The target is a DUF2771 domain-containing protein from Pseudonocardiaceae.

Target sequence: MAVRDARSPDPAGERRPRRGVKPAVLAGTAGAVFAVAGCGEVGPPEITIYSDGEAIQVEPFTYCDVEVTECDNDETHEYALPTRPGQPAQISVPGEVAETPWLVNVQAADADGTPLPVQQEYFSPGEAHAFTAEPPSPDATLLIVEVQQMGAAFAADQEGEPIRDEEGAMQPVTRGIWPVAFEARS

Starting minibinder: GRVRFIPLSELMKRLPEEKREEIREVLEEIKEILEESGEEYQNQIRSLENGRMVLPRLKRYFKLRNYDIEGFDEAYERFERLVEEAEQ

A model of the two together, with the target as the first chain:
Amino acid sequence: MAVRDARSPDPAGERRPRRGVKPAVLAGTAGAVFAVAGCGEVGPPEITIYSDGEAIQVEPFTYCDVEVTECDNDETHEYALPTRPGQPAQISVPGEVAETPWLVNVQAADADGTPLPVQQEYFSPGEAHAFTAEPPSPDATLLIVEVQQMGAAFAADQEGEPIRDEEGAMQPVTRGIWPVAFEARS
Amino acid sequence: GRVRFIPLSELMKRLPEEKREEIREVLEEIKEILEESGEEYQNQIRSLENGRMVLPRLKRYFKLRNYDIEGFDEAYERFERLVEEAEQ
């Protein structure tokens, strides 16, 4: 007969025992969500993000073929996690993403709720499979974390000439985008 | 729903100059709107050649944060209409 008590700490560290309900419901068949090799069709790569005791598997909002010539958007792939001031988010990417160039965009708000500039962390292929996104101060709060995977194509103008940055480097074209919003706990 | 699309740079290669100019004009308008709205959008401005990928993300971001960027929604809708018509 017990209604879940929000003040109930945890026997075993579970803050929200049915938090697994969200990831477990999302992954309802957790083992199957990882697309075991040799089973049916495999979807685009998923990332894992953990923050403040909750973890989710994130499907991409945008995903393209490796040469970025055909893409899909799926607006139902919208994800959110609860957060509090100072709470970081741990991001883990599968080998398919980590073996290519990838990056994370992180935006936080200051104590007044004013958005701060986006911070970007870039990873070379194989450099890392994980990243911890931290607010810039203990009273700042995450707003959005967005993982991007680069494809094998480079940005070009309408004449087909590569677009280059100030150092002359060609700019890889994004192949996949995994955004996650953060919502303040009440 | 899944929505398949061709990236803007690929689409522009297929278009006659008149259609490319229409799209460029809307992208320039969007650039000006973003420049007037803040310097934090410079990375998105530099990526407008990939506008079919960048702009939906930016629109979603504005919505999630409840930002009212004057003129952006109207320019974005014109951009979407132009590229969808061009892709048909």

Every structure and binding outcome here comes from computation, and none has been measured.

Q: Binder Leu64, in helix 4, has no consistent target contact. Would the L64I mutant be predicted to bind less well than the starting design?

A: No, about as well. Isoleucine finds no lasting partner either, which probably explains the tolerance. The starting design remains the current lead.

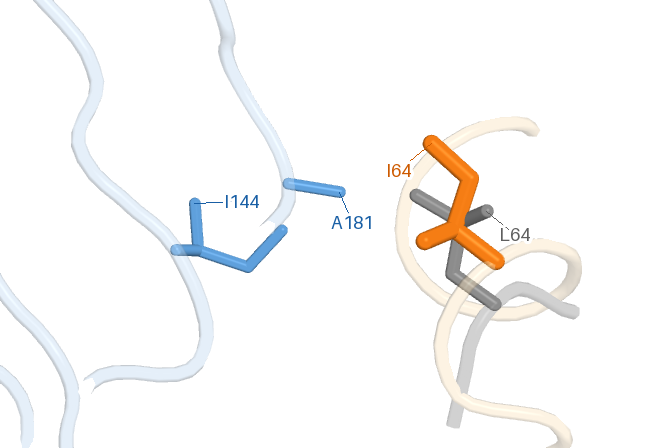
L64I beside target Ile144 and Ala181, with the old side chain gray, the new one orange and target residues blue. Each close-up shows one of several predicted models, with close polar atoms joined by dashes; the text counts only contacts that most of the models share.

Q: Binder Tyr61, in helix 4, hydrogen-bonds to target Gln107 and rests against Ile144. Does Y61L make the modelled binder stickier?

A: No, about equally sticky, so it is not kept. Leucine only grazes target Ile144, while binder Arg60 gains a salt bridge to target Glu75. The tyrosine's hydrogen bond appears dispensable, or the new bridge compensates.

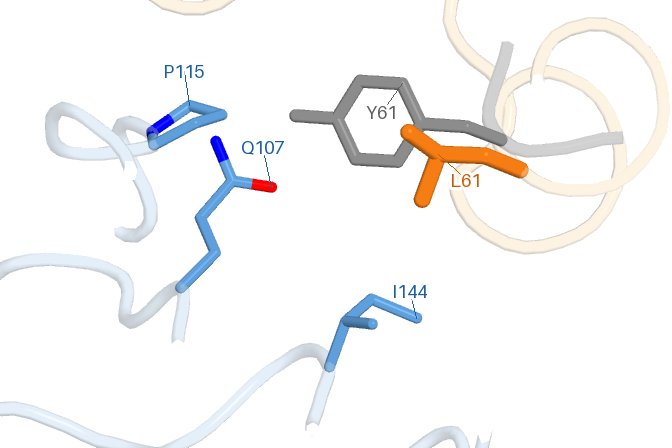
Y61L with target Gln107, Pro115 and Ile144.

Q: Binder Met53, in helix 4, lies against target Thr62 and Thr174. Judge M53T: does predicted binding drop?

A: Yes, it drops, and the mutant cannot be placed reliably on the target. Short, branched threonine probably lacks methionine's reach and suits a helix less well.

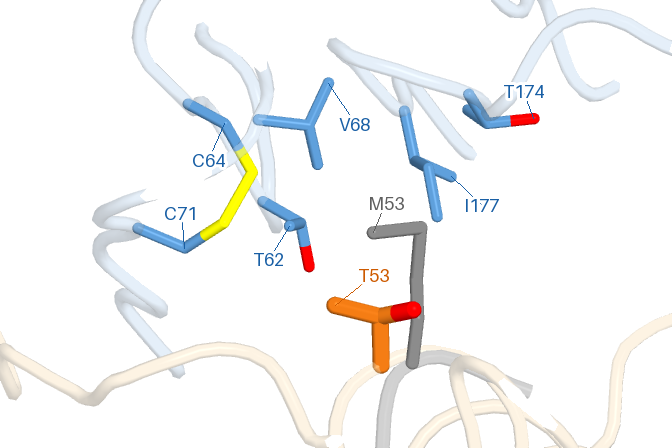
M53T with target Thr62, Cys64, Thr174 and Ile177.

Q: Binder Gly1 brushes target residues 73 to 76. Binder Phe5, in strand 1, contacts target Thr62, Cys71, Asp72 and Asn73, pairing backbones with Cys71. What is the predicted consequence of G1Y/F5Q?

A: Greatly reduced binding, with no trustworthy arrangement of the complex. Losing the aromatic ring's broad packing is the likelier cause, though neither substitution is tested alone.

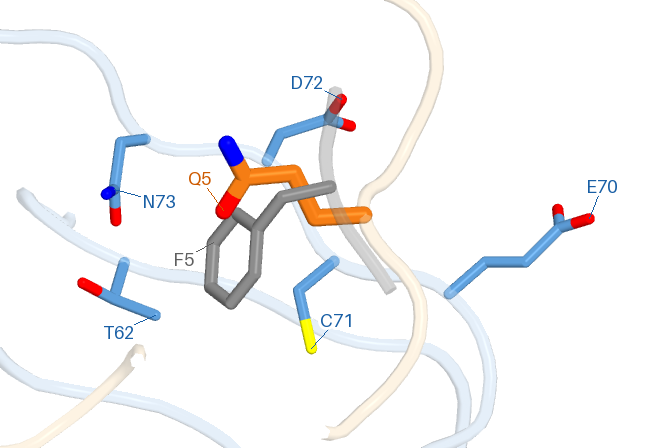
F5Q overlaid on the earlier pose, with target Thr62, Cys71, Asp72 and Asn73.

Q: Binder Arg57, in helix 4, forms a salt bridge with target Glu146 and touches Phe61 and Pro179. Binder Tyr61 meets target Gln107 and Ile144. Would R57F/Y61P be expected to bind less well than the current lead?

A: Yes, far less well, and its placement is uncertain. Phenylalanine cannot pair with a carboxylate, and proline may disrupt the helix. Either could be responsible.

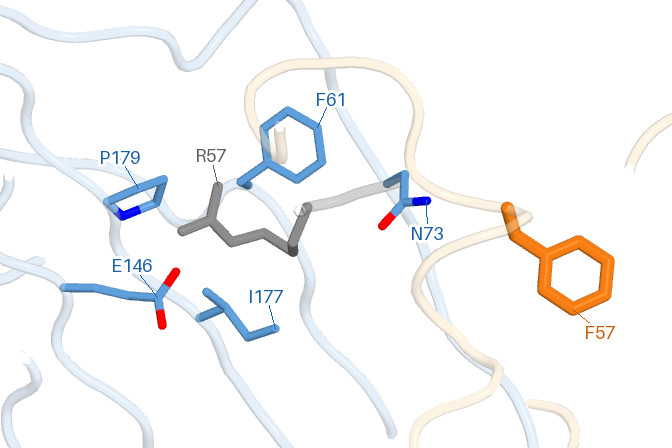
R57F overlaid on the earlier pose, with target Phe61, Glu146 and Pro179.

Q: Binder Val3, in strand 1, shares a backbone hydrogen bond with target Asn73, while binder Ser9, in helix 1, has no regular partner. Does V3R/S9N make the modelled binder stickier?

A: Yes, stickier, and it becomes the current lead. Arg3 retains the backbone bond, and Asn9 just reaches target Ala156. These contacts do not explain the gain.

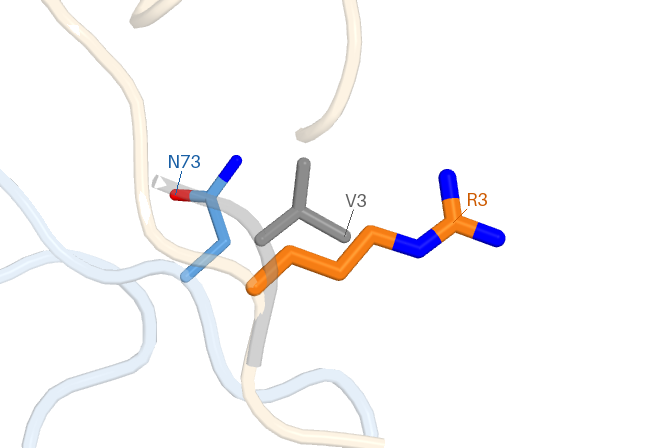
V3R with target Asn73.

Q: In helix 4, binder Arg60 touches target Phe61 and bridges to Glu78, near the target's like-charged Arg15. Binder Arg65 leans on target Leu143. Judge R60K/R65P: does predicted binding drop?

A: Yes, it drops. Lys60 keeps the bridge, but Pro65 only skims target Pro115. The binder shifts, gaining contacts with target Glu70, Pro117 and Ile177 while its own Met53 and Arg57 lose packing. Proline may distort the helix, though its effect is not isolated.

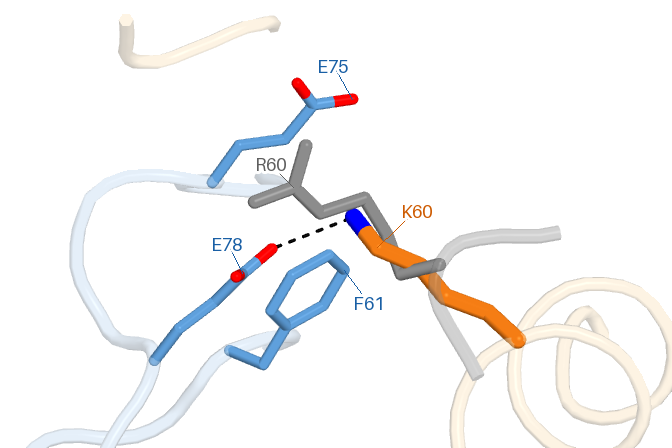
R60K with target Phe61, Glu75 and Glu78.

Q: Binder Met53 contacts target Thr62 and Thr174 in the current lead. How would you summarise the predicted effect of M53Y?

A: Sharply reduced binding, without a dependable pose. A rigid ring may be too bulky here. Together with the threonine result, this suggests a site suited to a long, flexible, nonpolar side chain.

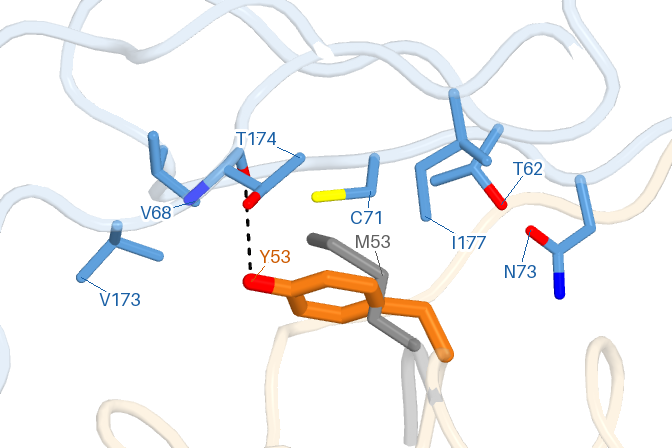
M53Y with target Thr62, Thr174 and Ile177.

Q: Binder Pro7, in the loop after strand 1, nestles against target Val68, Thr69 and Cys71. Would P7Y be predicted to bind less well than the current lead?

A: Yes, less well. Tyrosine trades target Cys71 for Val173 and adds a backbone hydrogen bond to Thr69. Proline's compact, rigid shape may be worth more than that bond.

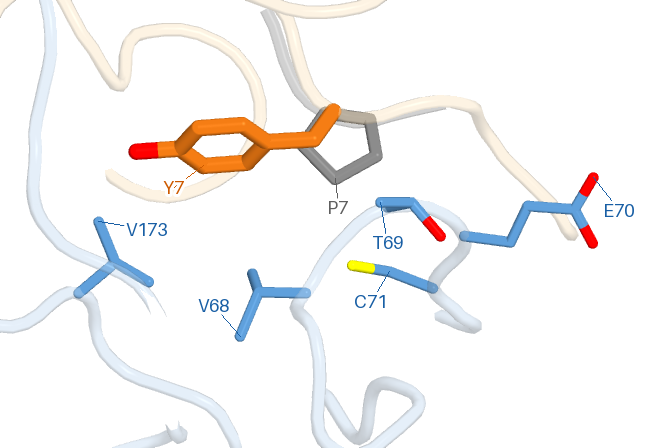
P7Y with target Val68, Thr69, Cys71 and Val173.

Q: Binder Asn50, in helix 3, lightly contacts target Val173 and Thr174, and binder Arg65 lies against target Leu143. Does N50K/R65N make the modelled binder stickier?

A: No, less sticky. Lys50 hydrogen-bonds to target Thr174, but Asn65 has no stable contact. Losing the arginine's packing may outweigh the new bond, although lysine could also contribute to the decline.

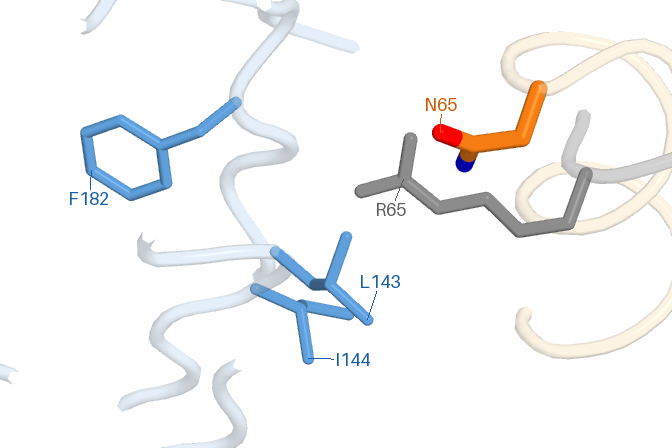
R65N with target Leu143, Ile144 and Phe182.

Q: Binder Glu40, in a loop, grazes target Gln107 and Val118. Judge E40A: does predicted binding drop?

A: No, it climbs, and E40A joins the current lead. Ala40 hydrogen-bonds through its backbone to target Gln107 and rests on Pro115. Removing a long, charged side chain probably lets the loop settle against this largely nonpolar stretch.

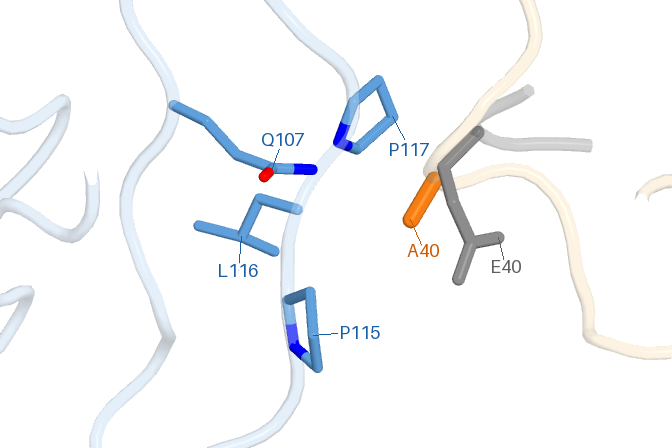
E40A with target Gln107, Pro115, Leu116 and Pro117.

Q: Next door, binder Glu39 makes faint contact with target Pro117. What is the predicted consequence of E39P?

A: Reduced binding. Proline sits more closely against target Pro117, so contacts alone do not explain the loss. It may restrict the loop's backbone unfavorably.

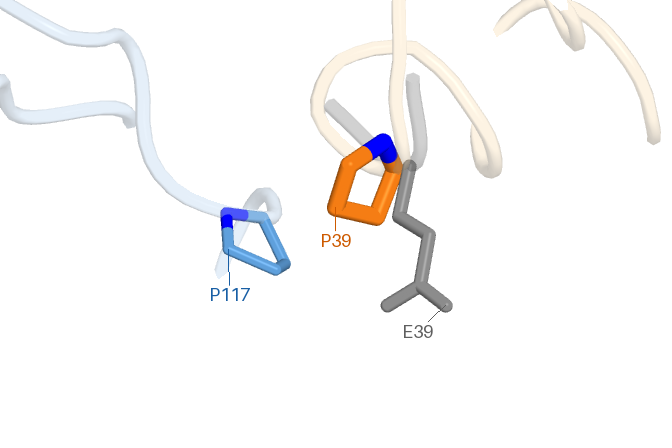
E39P with target Pro117.

Q: Binder Asn50 skims target Val173, and binder Pro56, in helix 4, just reaches target Asn73. Would N50H/P56E be expected to bind less well than the current lead?

A: No, it is predicted to bind better, and both substitutions are kept. His50 lies against target Val173. Glu56 contacts target Phe61 and hydrogen-bonds to Asn73, despite the nearby negative charge of Glu75. Binder Ala40 gives up its previous contacts and, along with binder Asn43, bonds to the backbone of target Val118. Added packing and a more regular helix may both help, but the credit cannot be divided.

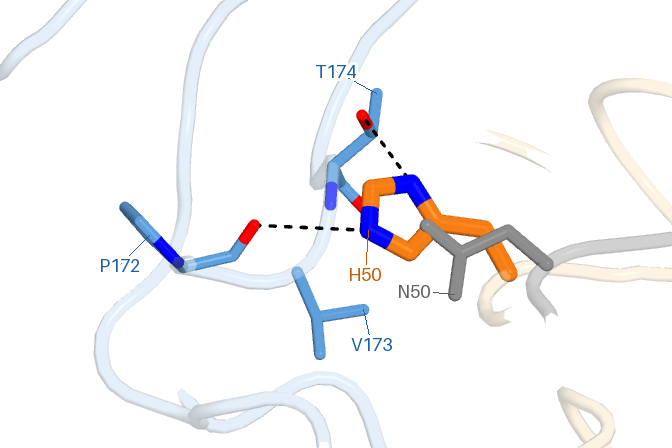
N50H with target Pro172, Val173 and Thr174.

Q: Binder Arg57 now bridges to target Glu146 and touches Ile177. Does R57H make the modelled binder stickier?

A: No, far less sticky. Histidine hydrogen-bonds to target Glu146 and contacts Ile177 and Pro179, but the salt bridge disappears, as does binder Asn43's bond to target Val118. A shorter, mostly neutral side chain apparently cannot replace arginine's charge and reach.

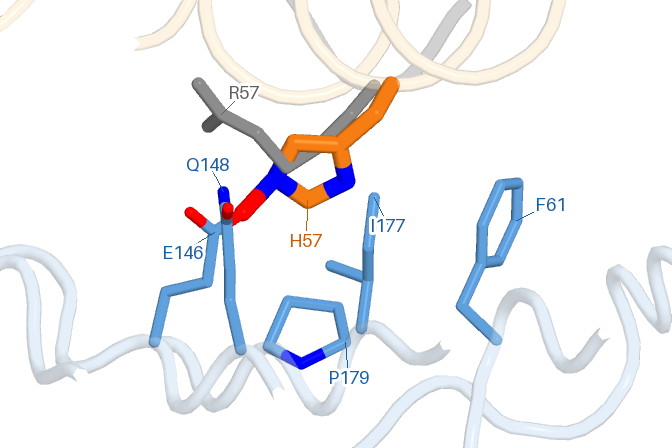
R57H with target Glu146, Ile177 and Pro179.

Q: Binder Asn43, in helix 3, bonds to the backbone of target Val118, while binder loop residue Asn66 has no persistent contact. Judge N43D/N66I: does predicted binding drop?

A: Yes, steeply. Ile66 meets target Leu143 and the binder shifts into other new contacts, but Asp43 disengages, and the bonds from binder Ala40 and Tyr61 are lost. Aspartate's side chain cannot donate a hydrogen bond as asparagine's does, a plausible cause, though Ile66 might also drive the shift.

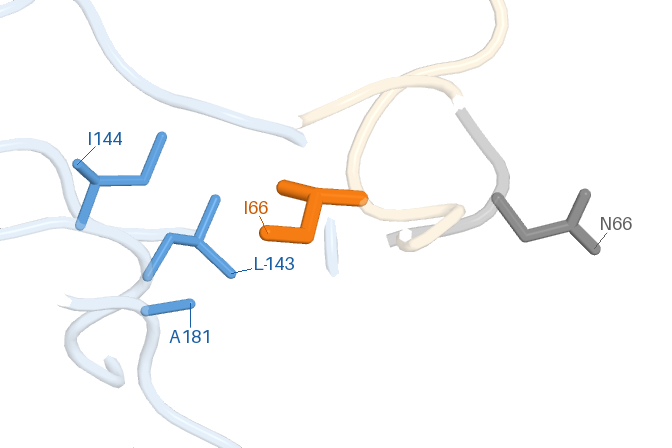
N66I, with the old binder overlaid on the new pose, beside target Leu143, Ile144 and Ala181.

Q: Binder Arg3 pairs backbones with target Asn73, and binder Arg57 engages target Glu146 and Ile177. How would you summarise the predicted effect of R3P/R57K?

A: Much reduced binding, with no reliable placement. Proline lacks the amide hydrogen used in strand pairing, and lysine keeps the charge but loses arginine's forked tip. Either or both may matter.

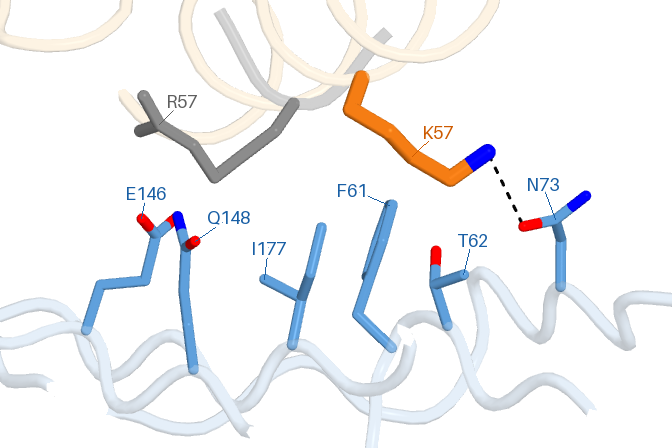
R57K with target Phe61, Glu146 and Ile177.

Q: Binder Arg24, in helix 2, touches target Gln158, while binder Lys63, in helix 4, has no lasting partner. Would R24K/K63R be predicted to bind less well than the current lead?

A: Yes, far less well. Lys24 still touches target Gln158, Arg63 remains unengaged, and both charges are preserved. The contacts leave this large loss unexplained.

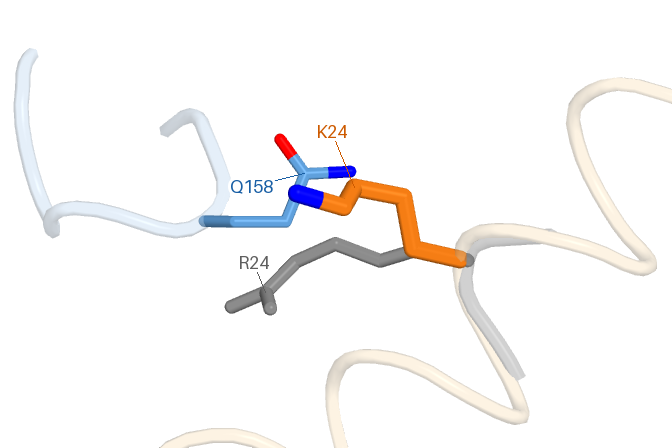
R24K with target Gln158.

The best design overall carries V3R/S9N/E40A/N50H/P56E. Its interface is modelled with confidence, and it is predicted to bind far better than the start.

Final sequence: GRRRFIPLNELMKRLPEEKREEIREVLEEIKEILEESGEAYQNQIRSLEHGRMVLERLKRYFKLRNYDIEGFDEAYERFERLVEEAEQ

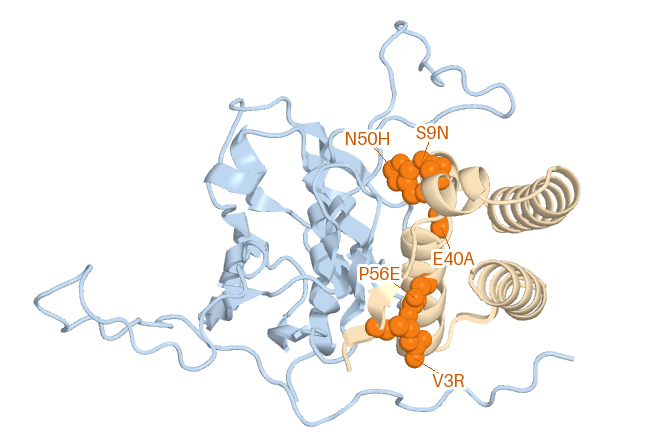
The final complex, with the target pale blue, the binder pale orange and side chains that differ from the start as orange spheres.

The predictions favor a binder whose first strand pairs with the backbone of target Cys71 and Asn73, supported by aromatic Phe5 and compact Pro7. In helix 4, they favor flexible, nonpolar Met53 against target Thr62 and Thr174, and long, positive Arg57 opposite target Glu146. A small residue at binder position 40, probably helped by a hydrogen-bond donor at 43, suits the target's backbone around Val118.

Binder Arg3 with Asn9, and His50 with Glu56, are favored as pairs, and the case for keeping Arg65 against target Leu143 also rests on double mutants. Binder position 61 tolerates leucine, and 64 tolerates isoleucine. The predictions argue against threonine or tyrosine at 53, losing the charge at 57, and proline at 39 or, less certainly, at 3, 61 and 65. They also suggest caution with exchanges between arginine and lysine, since every mutant containing one fares worse.